# Variants of an antibody Fv against a UPF0033 domain-containing protein

The target is a bacterial UPF0033 domain-containing protein.

Target sequence: MSAIVDATGLSCPQPVILTMNEIKKVGRGEITVLVDTVTSKENVSRAAIAQGWTLKSVEEEGETFRITITKS

Starting Fv, with heavy (HC) and light (LC) chains each numbered sequentially: VH: EVQLVQSGAEVKKPGASVKVSCKASGYSFKDSKIHWVRQAPGQGLEWIGGITLTIGLAKYRRKFQGRVTMTADTSTSTVYMELSSLRSEDTAVYYCTRHRRKDDAVTLRYWGQGTLVTVSS VL: DVQVTQSPSSLSASVGDRVTITCRSSQSIDSDDGVSMLSWYLHKPGKAPQLLIYGASTRASGVPDRFSGSGSGTDFTLTISSLQPEDFATYYCLQSYDWPLTFGQGTKVEIK

Predicted complex (target, then binder):
Amino acid sequence: MSAIVDATGLSCPQPVILTMNEIKKVGRGEITVLVDTVTSKENVSRAAIAQGWTLKSVEEEGETFRITITKS
Amino acid sequence: EVQLVQSGAEVKKPGASVKVSCKASGYSFKDSKIHWVRQAPGQGLEWIGGITLTIGLAKYRRKFQGRVTMTADTSTSTVYMELSSLRSEDTAVYYCTRHRRKDDAVTLRYWGQGTLVTVSS
Amino acid sequence: DVQVTQSPSSLSASVGDRVTITCRSSQSIDSDDGVSMLSWYLHKPGKAPQLLIYGASTRASGVPDRFSGSGSGTDFTLTISSLQPEDFATYYCLQSYDWPLTFGQGTKVEIK
Repeated sequence: MSAIVDATGLSCPQPVILTMNEIKKVGRGEITVLVDTVTSKENVSRAAIAQGWTLKSVEEEGETFRITITKS
Repeated sequence: EVQLVQSGAEVKKPGASVKVSCKASGYSFKDSKIHWVRQAPGQGLEWIGGITLTIGLAKYRRKFQGRVTMTADTSTSTVYMELSSLRSEDTAVYYCTRHRRKDDAVTLRYWGQGTLVTVSS
Repeated sequence: DVQVTQSPSSLSASVGDRVTITCRSSQSIDSDDGVSMLSWYLHKPGKAPQLLIYGASTRASGVPDRFSGSGSGTDFTLTISSLQPEDFATYYCLQSYDWPLTFGQGTKVEIK
């Protein structure tokens, strides 16, 4: 099952905080995070990896980054 | 040129629903988020919610949760806001506005012309 | 939720006066990159809101230079250096640091 975190329009640290909250909420599975700055893309990815999640993909659509993270 | 054109004024009775449209042109529709903001007579501006067009998902201010639905039709570049269970307090001018970022700041530079919704018995 | 409070709620001033409006947030709204997530809008009856200032201090394109913004953290100020007849309006600050987006309650500027 997947969850979606829409952090577009927010600037760091808010995208990382929202992602960390969702990680704590679901514990494992798949989370898709949307951000719209390069800094947020990098910081969300880094924070997820630090929490033991795997970075499955980072896709760019226009000015939006779609980050998919997983943990079995 | 970026334009947001809203549907016309509506008069509704308490308990009914209203659906306001906002047609966008002059930019890539799916690359943005659209916000809805209202102003009731004698009141300030109030954010209702916003829809992220790449995923079709919306966030709503808590007081509207359960009564508001925001949707988009990418084939017509149109966003809709539907507000149900209308009350007299919902009488307001409703605006759509395009979410932009400039130098990492959020800007609401482009606005629809507004749609007056009047709820009266 | 992040709250923003404007002061004053209304004011009366003459053409040519210097006008100062403040906006105070319930917590810092500065991003980690040092961008204050605050914007200022002008709103006249029957018209859509107009963006004046973003990032606390950056004037939007086409906005006269008599409008300036300052501040960071929790305390922000909009200044109109010499009030003109067309500046009668209600002014709003908006924080975009966190959801929900929240406007100040507005400051109505009236001419005497």

All structures and binding effects are computed predictions that have not been tested experimentally.

## HC T54I and LC W99Y

In the starting Fv, HC T54 grazes target L34, E61 and R66, while LC W99 rests against target L10. Together, the swaps are predicted to strengthen binding greatly, and this candidate becomes the parent for subsequent swaps.

HC I54 sits against target E61 and R66. LC Y99 keeps the L10 contact and hydrogen-bonds to the target T8 backbone. Closer packing and the added bond may both contribute.

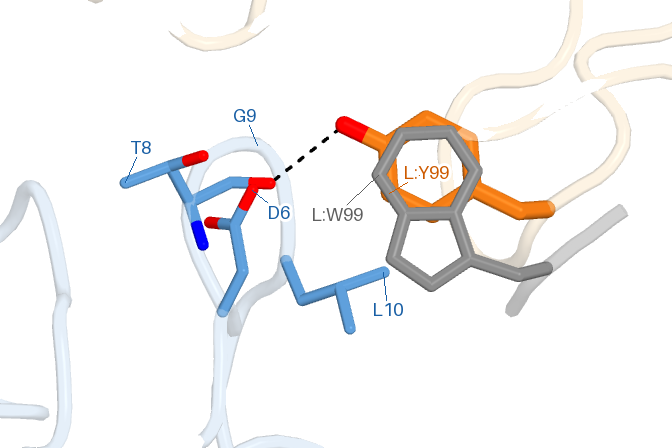
LC W99Y near target D6, T8, G9 and L10, with the old side chain gray, the new one orange and target residues blue. The close-ups each come from a single predicted structure, whose polar contacts are dashed; the description keeps to bonds found in a majority of the models.

## HC R100N and LC D98W

HC R100 forms a salt bridge with target E63, and LC D98 hydrogen-bonds to target Q14. The double variant loses predicted affinity.

HC N100 scarcely reaches E63, while LC W98 trades the hydrogen bond for packing against target L10, Q14 and L18. Either lost polar interaction could be responsible.

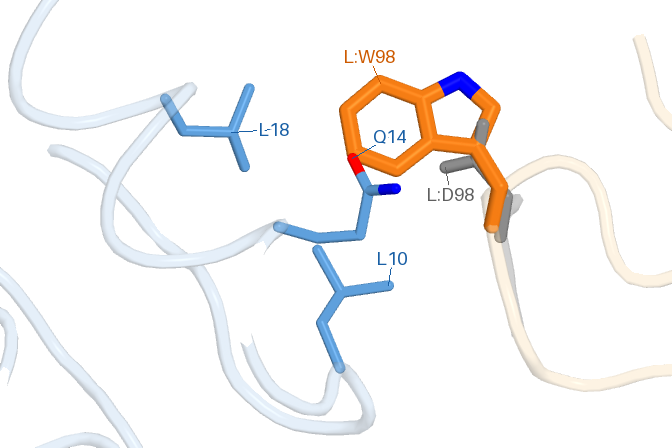
LC D98W with target L10, Q14 and L18.

## HC K33N

HC K33 forms a salt bridge with target D6 and hydrogen-bonds to target T8. Relative to the parent, the swap is expected to be highly detrimental to binding.

HC N33 keeps the T8 bond but cannot pair its charge with D6, being neutral. HC K59 forms a salt bridge with D6 instead, apparently without compensating.

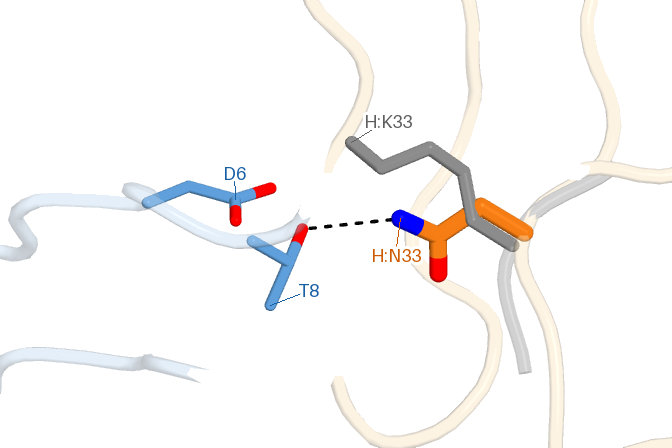
HC K33N with target D6 and T8.

## HC R100E and LC Y97F

HC R100 pairs with target E63, and LC Y97 lies against target Q14. The prediction for these swaps is essentially no change in binding, and the parent stays.

HC E100 makes no lasting target contact, while LC F97 preserves the Q14 packing. Both the salt bridge and the hydroxyl seem dispensable, which tentatively implicates LC D98W in the earlier loss with HC R100N.

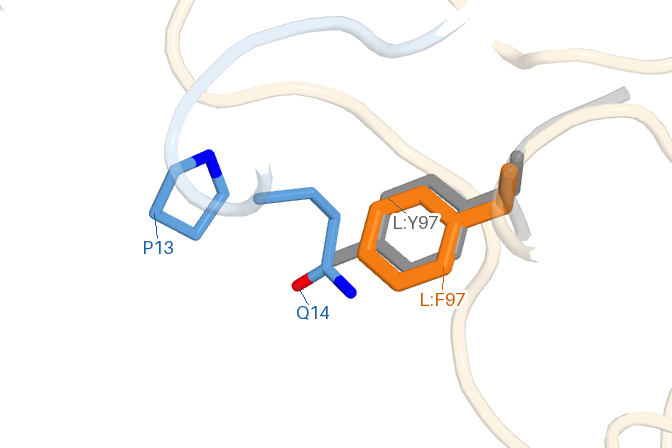
LC Y97F with target P13 and Q14.

## LC M37Y

LC M37 lies against target S11. In the model, the swap appears to impair binding severely.

The tyrosine cannot be placed reliably, so its contacts are unknown. A rigid ring may fit poorly where flexible methionine meets the target loop.

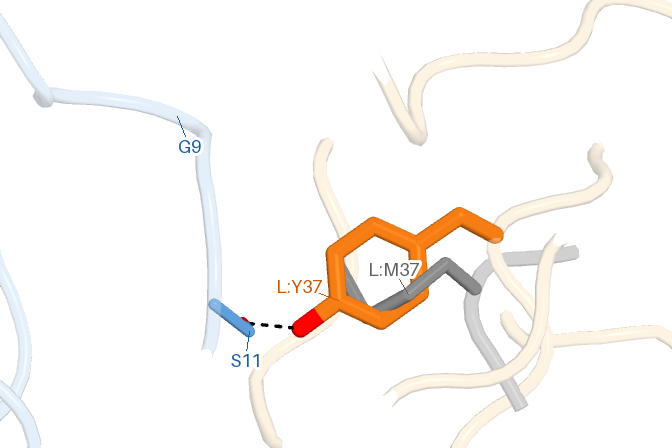
LC M37Y with target G9 and S11.

## HC K33N and LC D32F

HC K33 engages target D6 and T8. LC D32 touches target C12 and P13, with a backbone-to-backbone hydrogen bond to C12. The swaps are predicted to weaken binding greatly.

LC F32 preserves the aspartate's contacts, whereas HC N33 again lacks the D6 salt bridge. HC K33N suffices for a large loss, so the phenylalanine's own effect is unresolved.

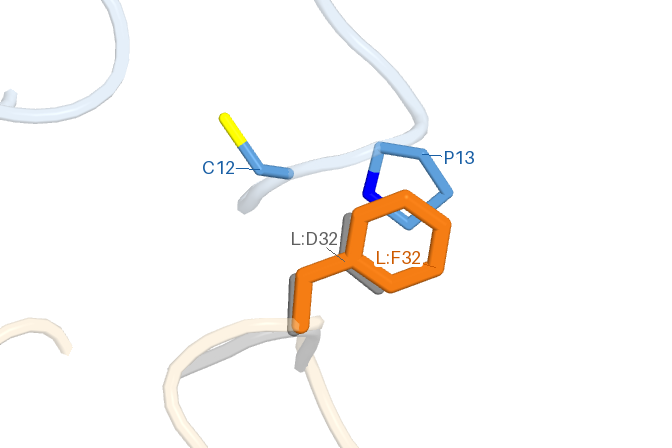
LC D32F with target C12 and P13.

## HC I55H and HC R101I

HC I55 contacts target D6 and L34. HC R101 lies against target G9, forms a salt bridge with D36, and hydrogen-bonds to S11 and the L10 backbone. This candidate loses much of its predicted affinity.

Neither new residue has a dependable modeled position. Isoleucine cannot reproduce arginine's polar network, a plausible cause, although the histidine may also contribute.

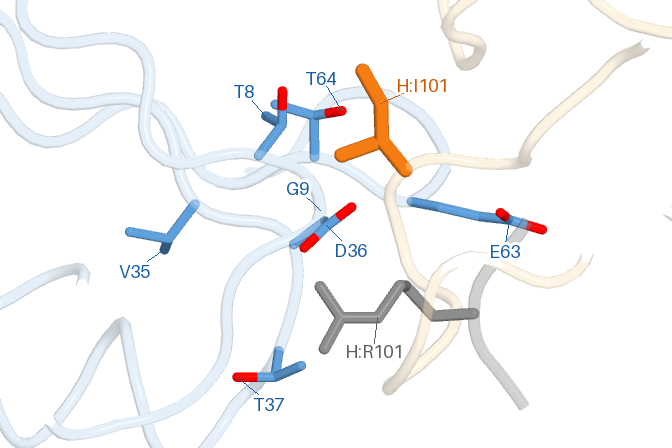
HC R101I, overlaid on the parent's pose, with target residues including G9, D36 and T37.

## LC D32S

LC D32 contacts target C12 and P13. The swap is predicted to be neutral for binding and is not carried forward.

LC S32 retains the backbone pairing with C12 and adds a hydrogen bond to that backbone, but loses the P13 contact. The negative charge seems unnecessary, consistent with an interaction made through the main chain.

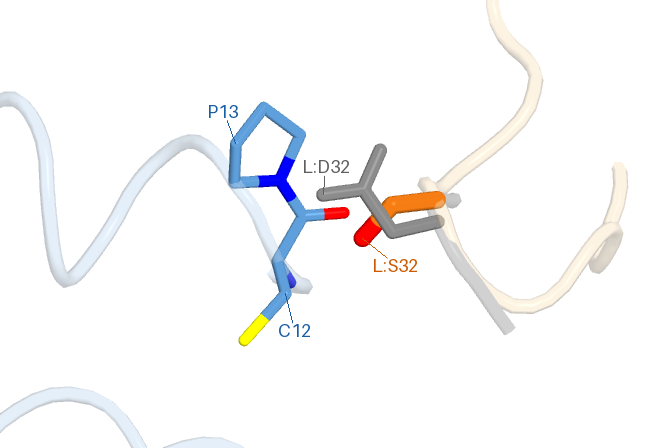
LC D32S with target C12 and P13.

## LC Y99K

LC Y99 touches target L10 and hydrogen-bonds to the T8 backbone. The prediction is sharply reduced binding.

LC K99 abandons these contacts for a salt bridge with target D6 and a hydrogen bond to its backbone, while HC I55 and HC K59 lose interactions with D6. An extra charge there apparently cannot replace an aromatic ring against L10.

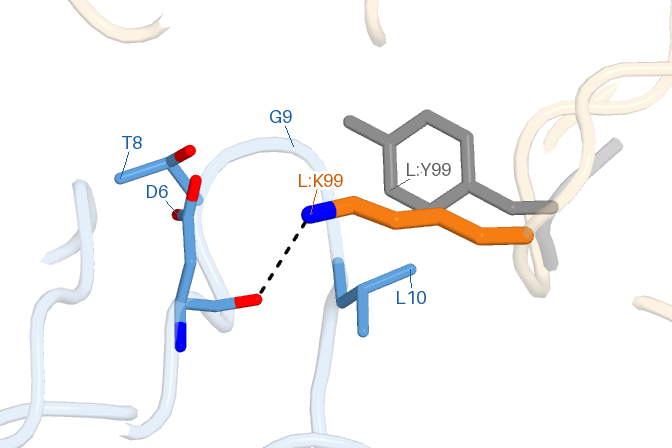
LC Y99K with target D6, T8, G9 and L10.

## HC D31Q and HC T52K

HC D31 touches target G62, and HC T52 hydrogen-bonds to target D6. The swaps appear to impair modeled binding greatly.

HC Q31 shifts to target E61, and HC K52 leaves D6 for target L34 and T64. Nearby, HC K33 and HC I55 lose packing with target T8 and D6, respectively. The long lysine may disturb this cluster, but neither swap is tested alone.

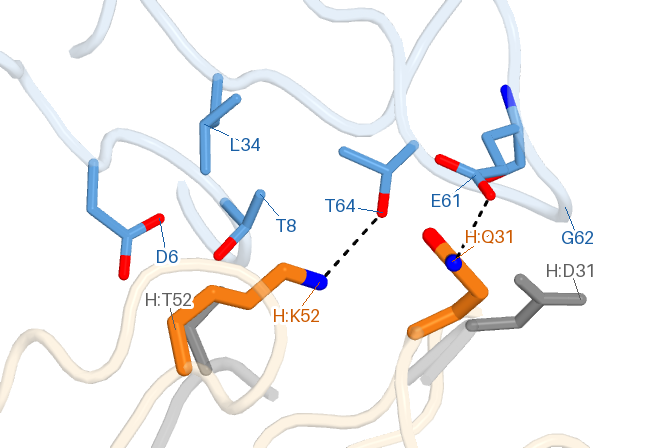
HC T52K and HC D31Q with target D6, T8, L34, E61, G62 and T64.

## HC V106A and LC D32G

HC V106 rests against target G9, and LC D32 against target C12 and P13. The swaps are predicted to weaken binding.

HC A106 only grazes G9, and LC G32 keeps just the backbone bond to C12. Reduced packing at either position could explain the loss.

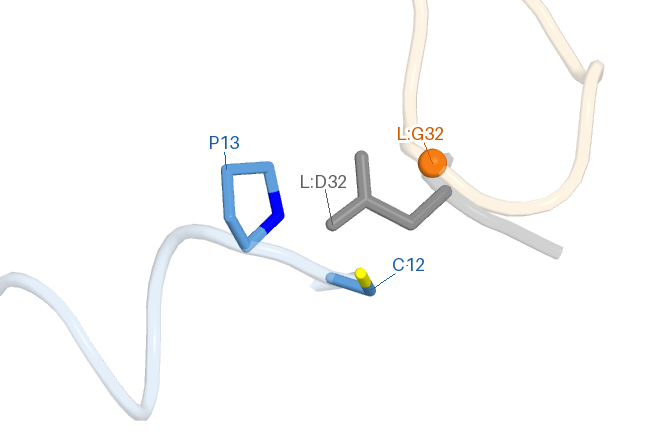
LC D32G with target C12 and P13.

## HC D103G

HC D103, in CDR-H3, has no persistent target contact. The glycine variant gains predicted affinity and becomes the parent.

HC G103 only brushes target T37, but neighboring HC D104 now settles against target S11. Glycine may let the loop adopt a better-fitting conformation.

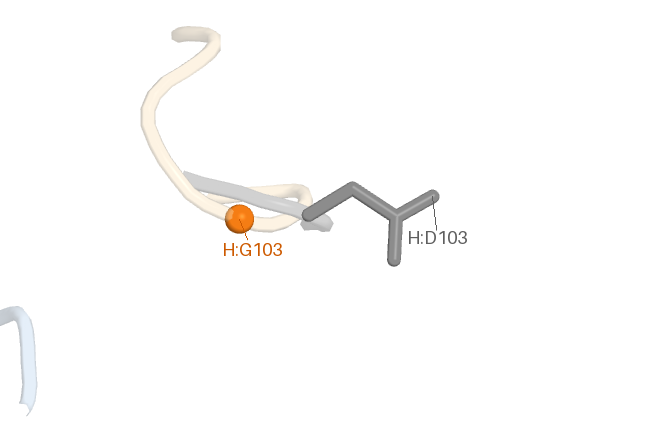
Close-up of HC D103G.

## HC I54N and LC S96H

In this parent, HC I54 contacts target L34, E61 and T64, while LC S96 skims target G9 and L10. The pair of swaps is expected to be detrimental to binding.

HC N54 makes only glancing contacts, and LC H96 remains as marginal as serine. Lost nonpolar packing would fit the earlier result involving HC T54I, although neither candidate isolates that position.

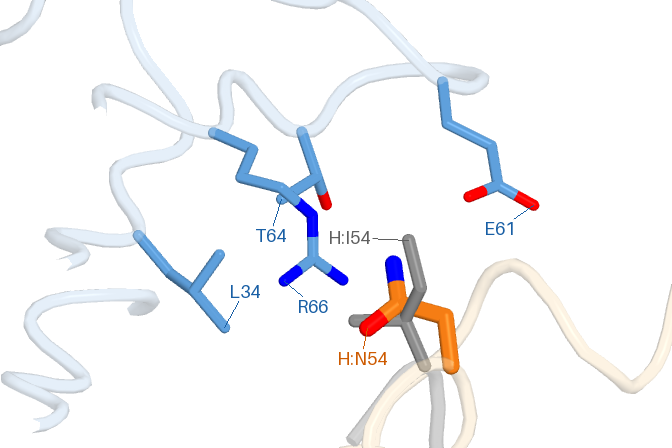
HC I54N with target L34, E61, T64 and R66.

## HC H99R

HC H99 lies against target G9. The computed outcome of the swap is a large reduction in binding.

HC R99 forms a salt bridge with target D36 but leaves G9, and HC K33 loses its hydrogen bond to target T8. The longer side chain probably disrupts the surrounding fit more than the ion pair can offset.

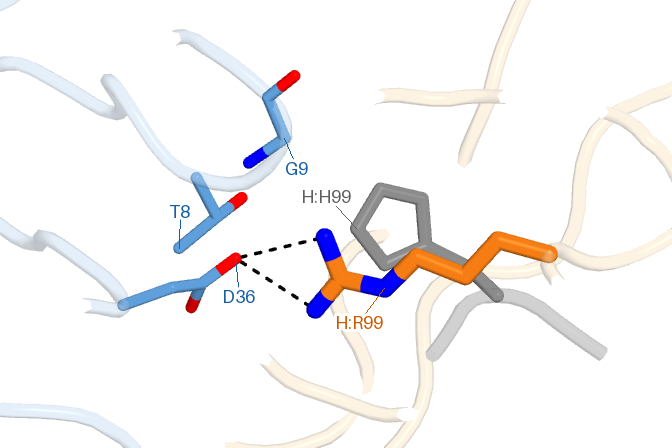
HC H99R with target T8, G9 and D36.

## HC G103I

HC G103 makes only faint contact with target T37. The swap appears to impair predicted binding severely.

HC I103 is equally peripheral, but HC D104 loses its packing with target S11, and HC K33 and HC T52 lose interactions with target T8. Because glycine outperforms both aspartate and isoleucine, backbone freedom is a likelier explanation than charge removal alone.

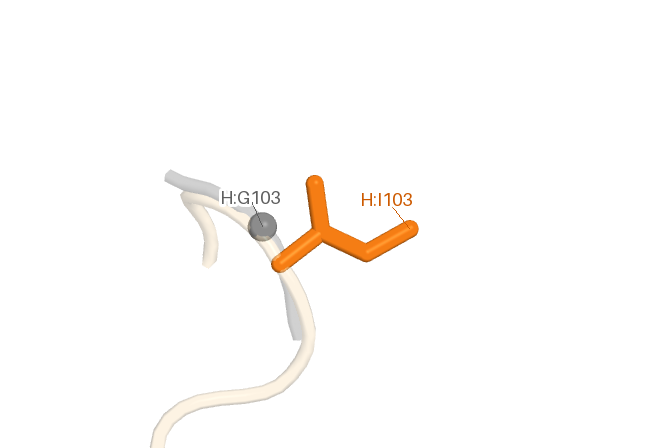
Close-up of HC G103I.

## HC R101Y

HC R101 engages target G9, L10, S11 and D36. The swap is predicted to weaken binding greatly.

HC Y101 contacts only target T37, giving up the hydrogen bonds and salt bridge. This single swap supports the inference that arginine's charged, hydrogen-bonding tip anchors CDR-H3 to the target loops.

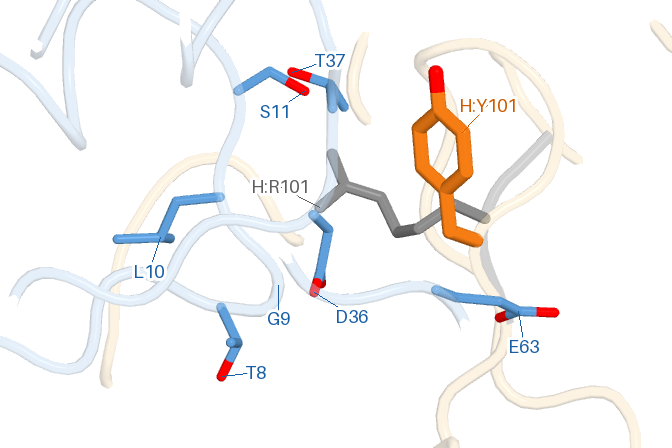
HC R101Y with target residues including G9, L10, S11, D36 and T37.

## HC D104E

HC D104 rests against target S11 and hydrogen-bonds to it through its own backbone. The variant roughly keeps its predicted affinity, and the parent is retained.

HC E104 makes the same contacts, suggesting that this interaction tolerates a slightly longer side chain.

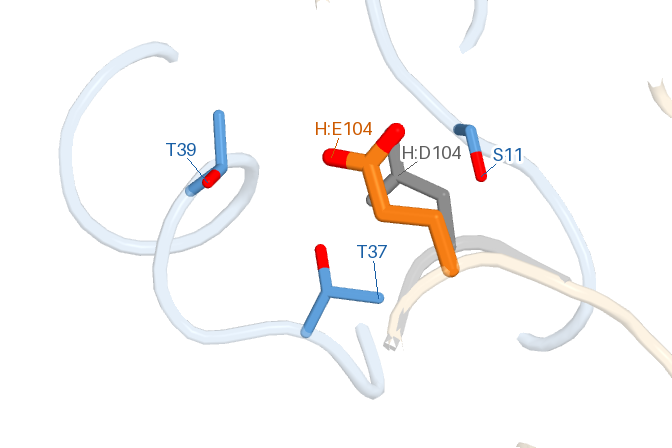
HC D104E with target S11, T37 and T39.

## HC T54I, HC D103G and LC W99Y

The best candidate overall carries these three swaps. It is predicted to bind far better than the starting Fv, with moderate confidence in the modeled interface.

Final sequence: VH: EVQLVQSGAEVKKPGASVKVSCKASGYSFKDSKIHWVRQAPGQGLEWIGGITLIIGLAKYRRKFQGRVTMTADTSTSTVYMELSSLRSEDTAVYYCTRHRRKGDAVTLRYWGQGTLVTVSS VL: DVQVTQSPSSLSASVGDRVTITCRSSQSIDSDDGVSMLSWYLHKPGKAPQLLIYGASTRASGVPDRFSGSGSGTDFTLTISSLQPEDFATYYCLQSYDYPLTFGQGTKVEIK

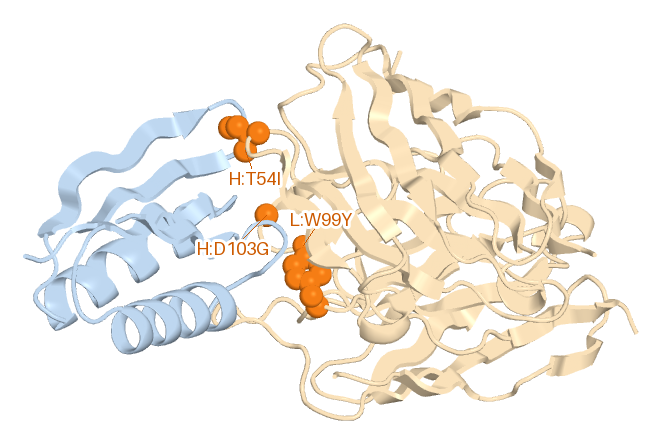
The final complex, with the target pale blue, the binder pale orange and side chains that differ from the start as orange spheres.

The predictions favor a binder that closely follows target D6 through Q14 and also reaches D36. The clearest anchors are lysine at HC 33 for target D6 and T8, and arginine at HC 101 for target D36 and the G9–S11 loop. They also favor an aromatic residue at LC 99 against target L10, with tyrosine additionally bonding to the T8 backbone. Histidine at HC 99, methionine at LC 37 and glycine at HC 103 each outperform the alternatives tried.

Paired swaps give more tentative support to nonpolar side chains at HC 54, HC 55 and HC 106, threonine at HC 52 and aspartate at LC 98. LC 32, LC 97, HC 100 and HC 104 tolerate some variation.

The predictions disfavor removing the anchoring positive charges, adding bulk beside the target G9–S11 loop, and placing a side chain at HC 103. They also disfavor new salt bridges to target D6 or D36 that come at the expense of existing packing and hydrogen bonds.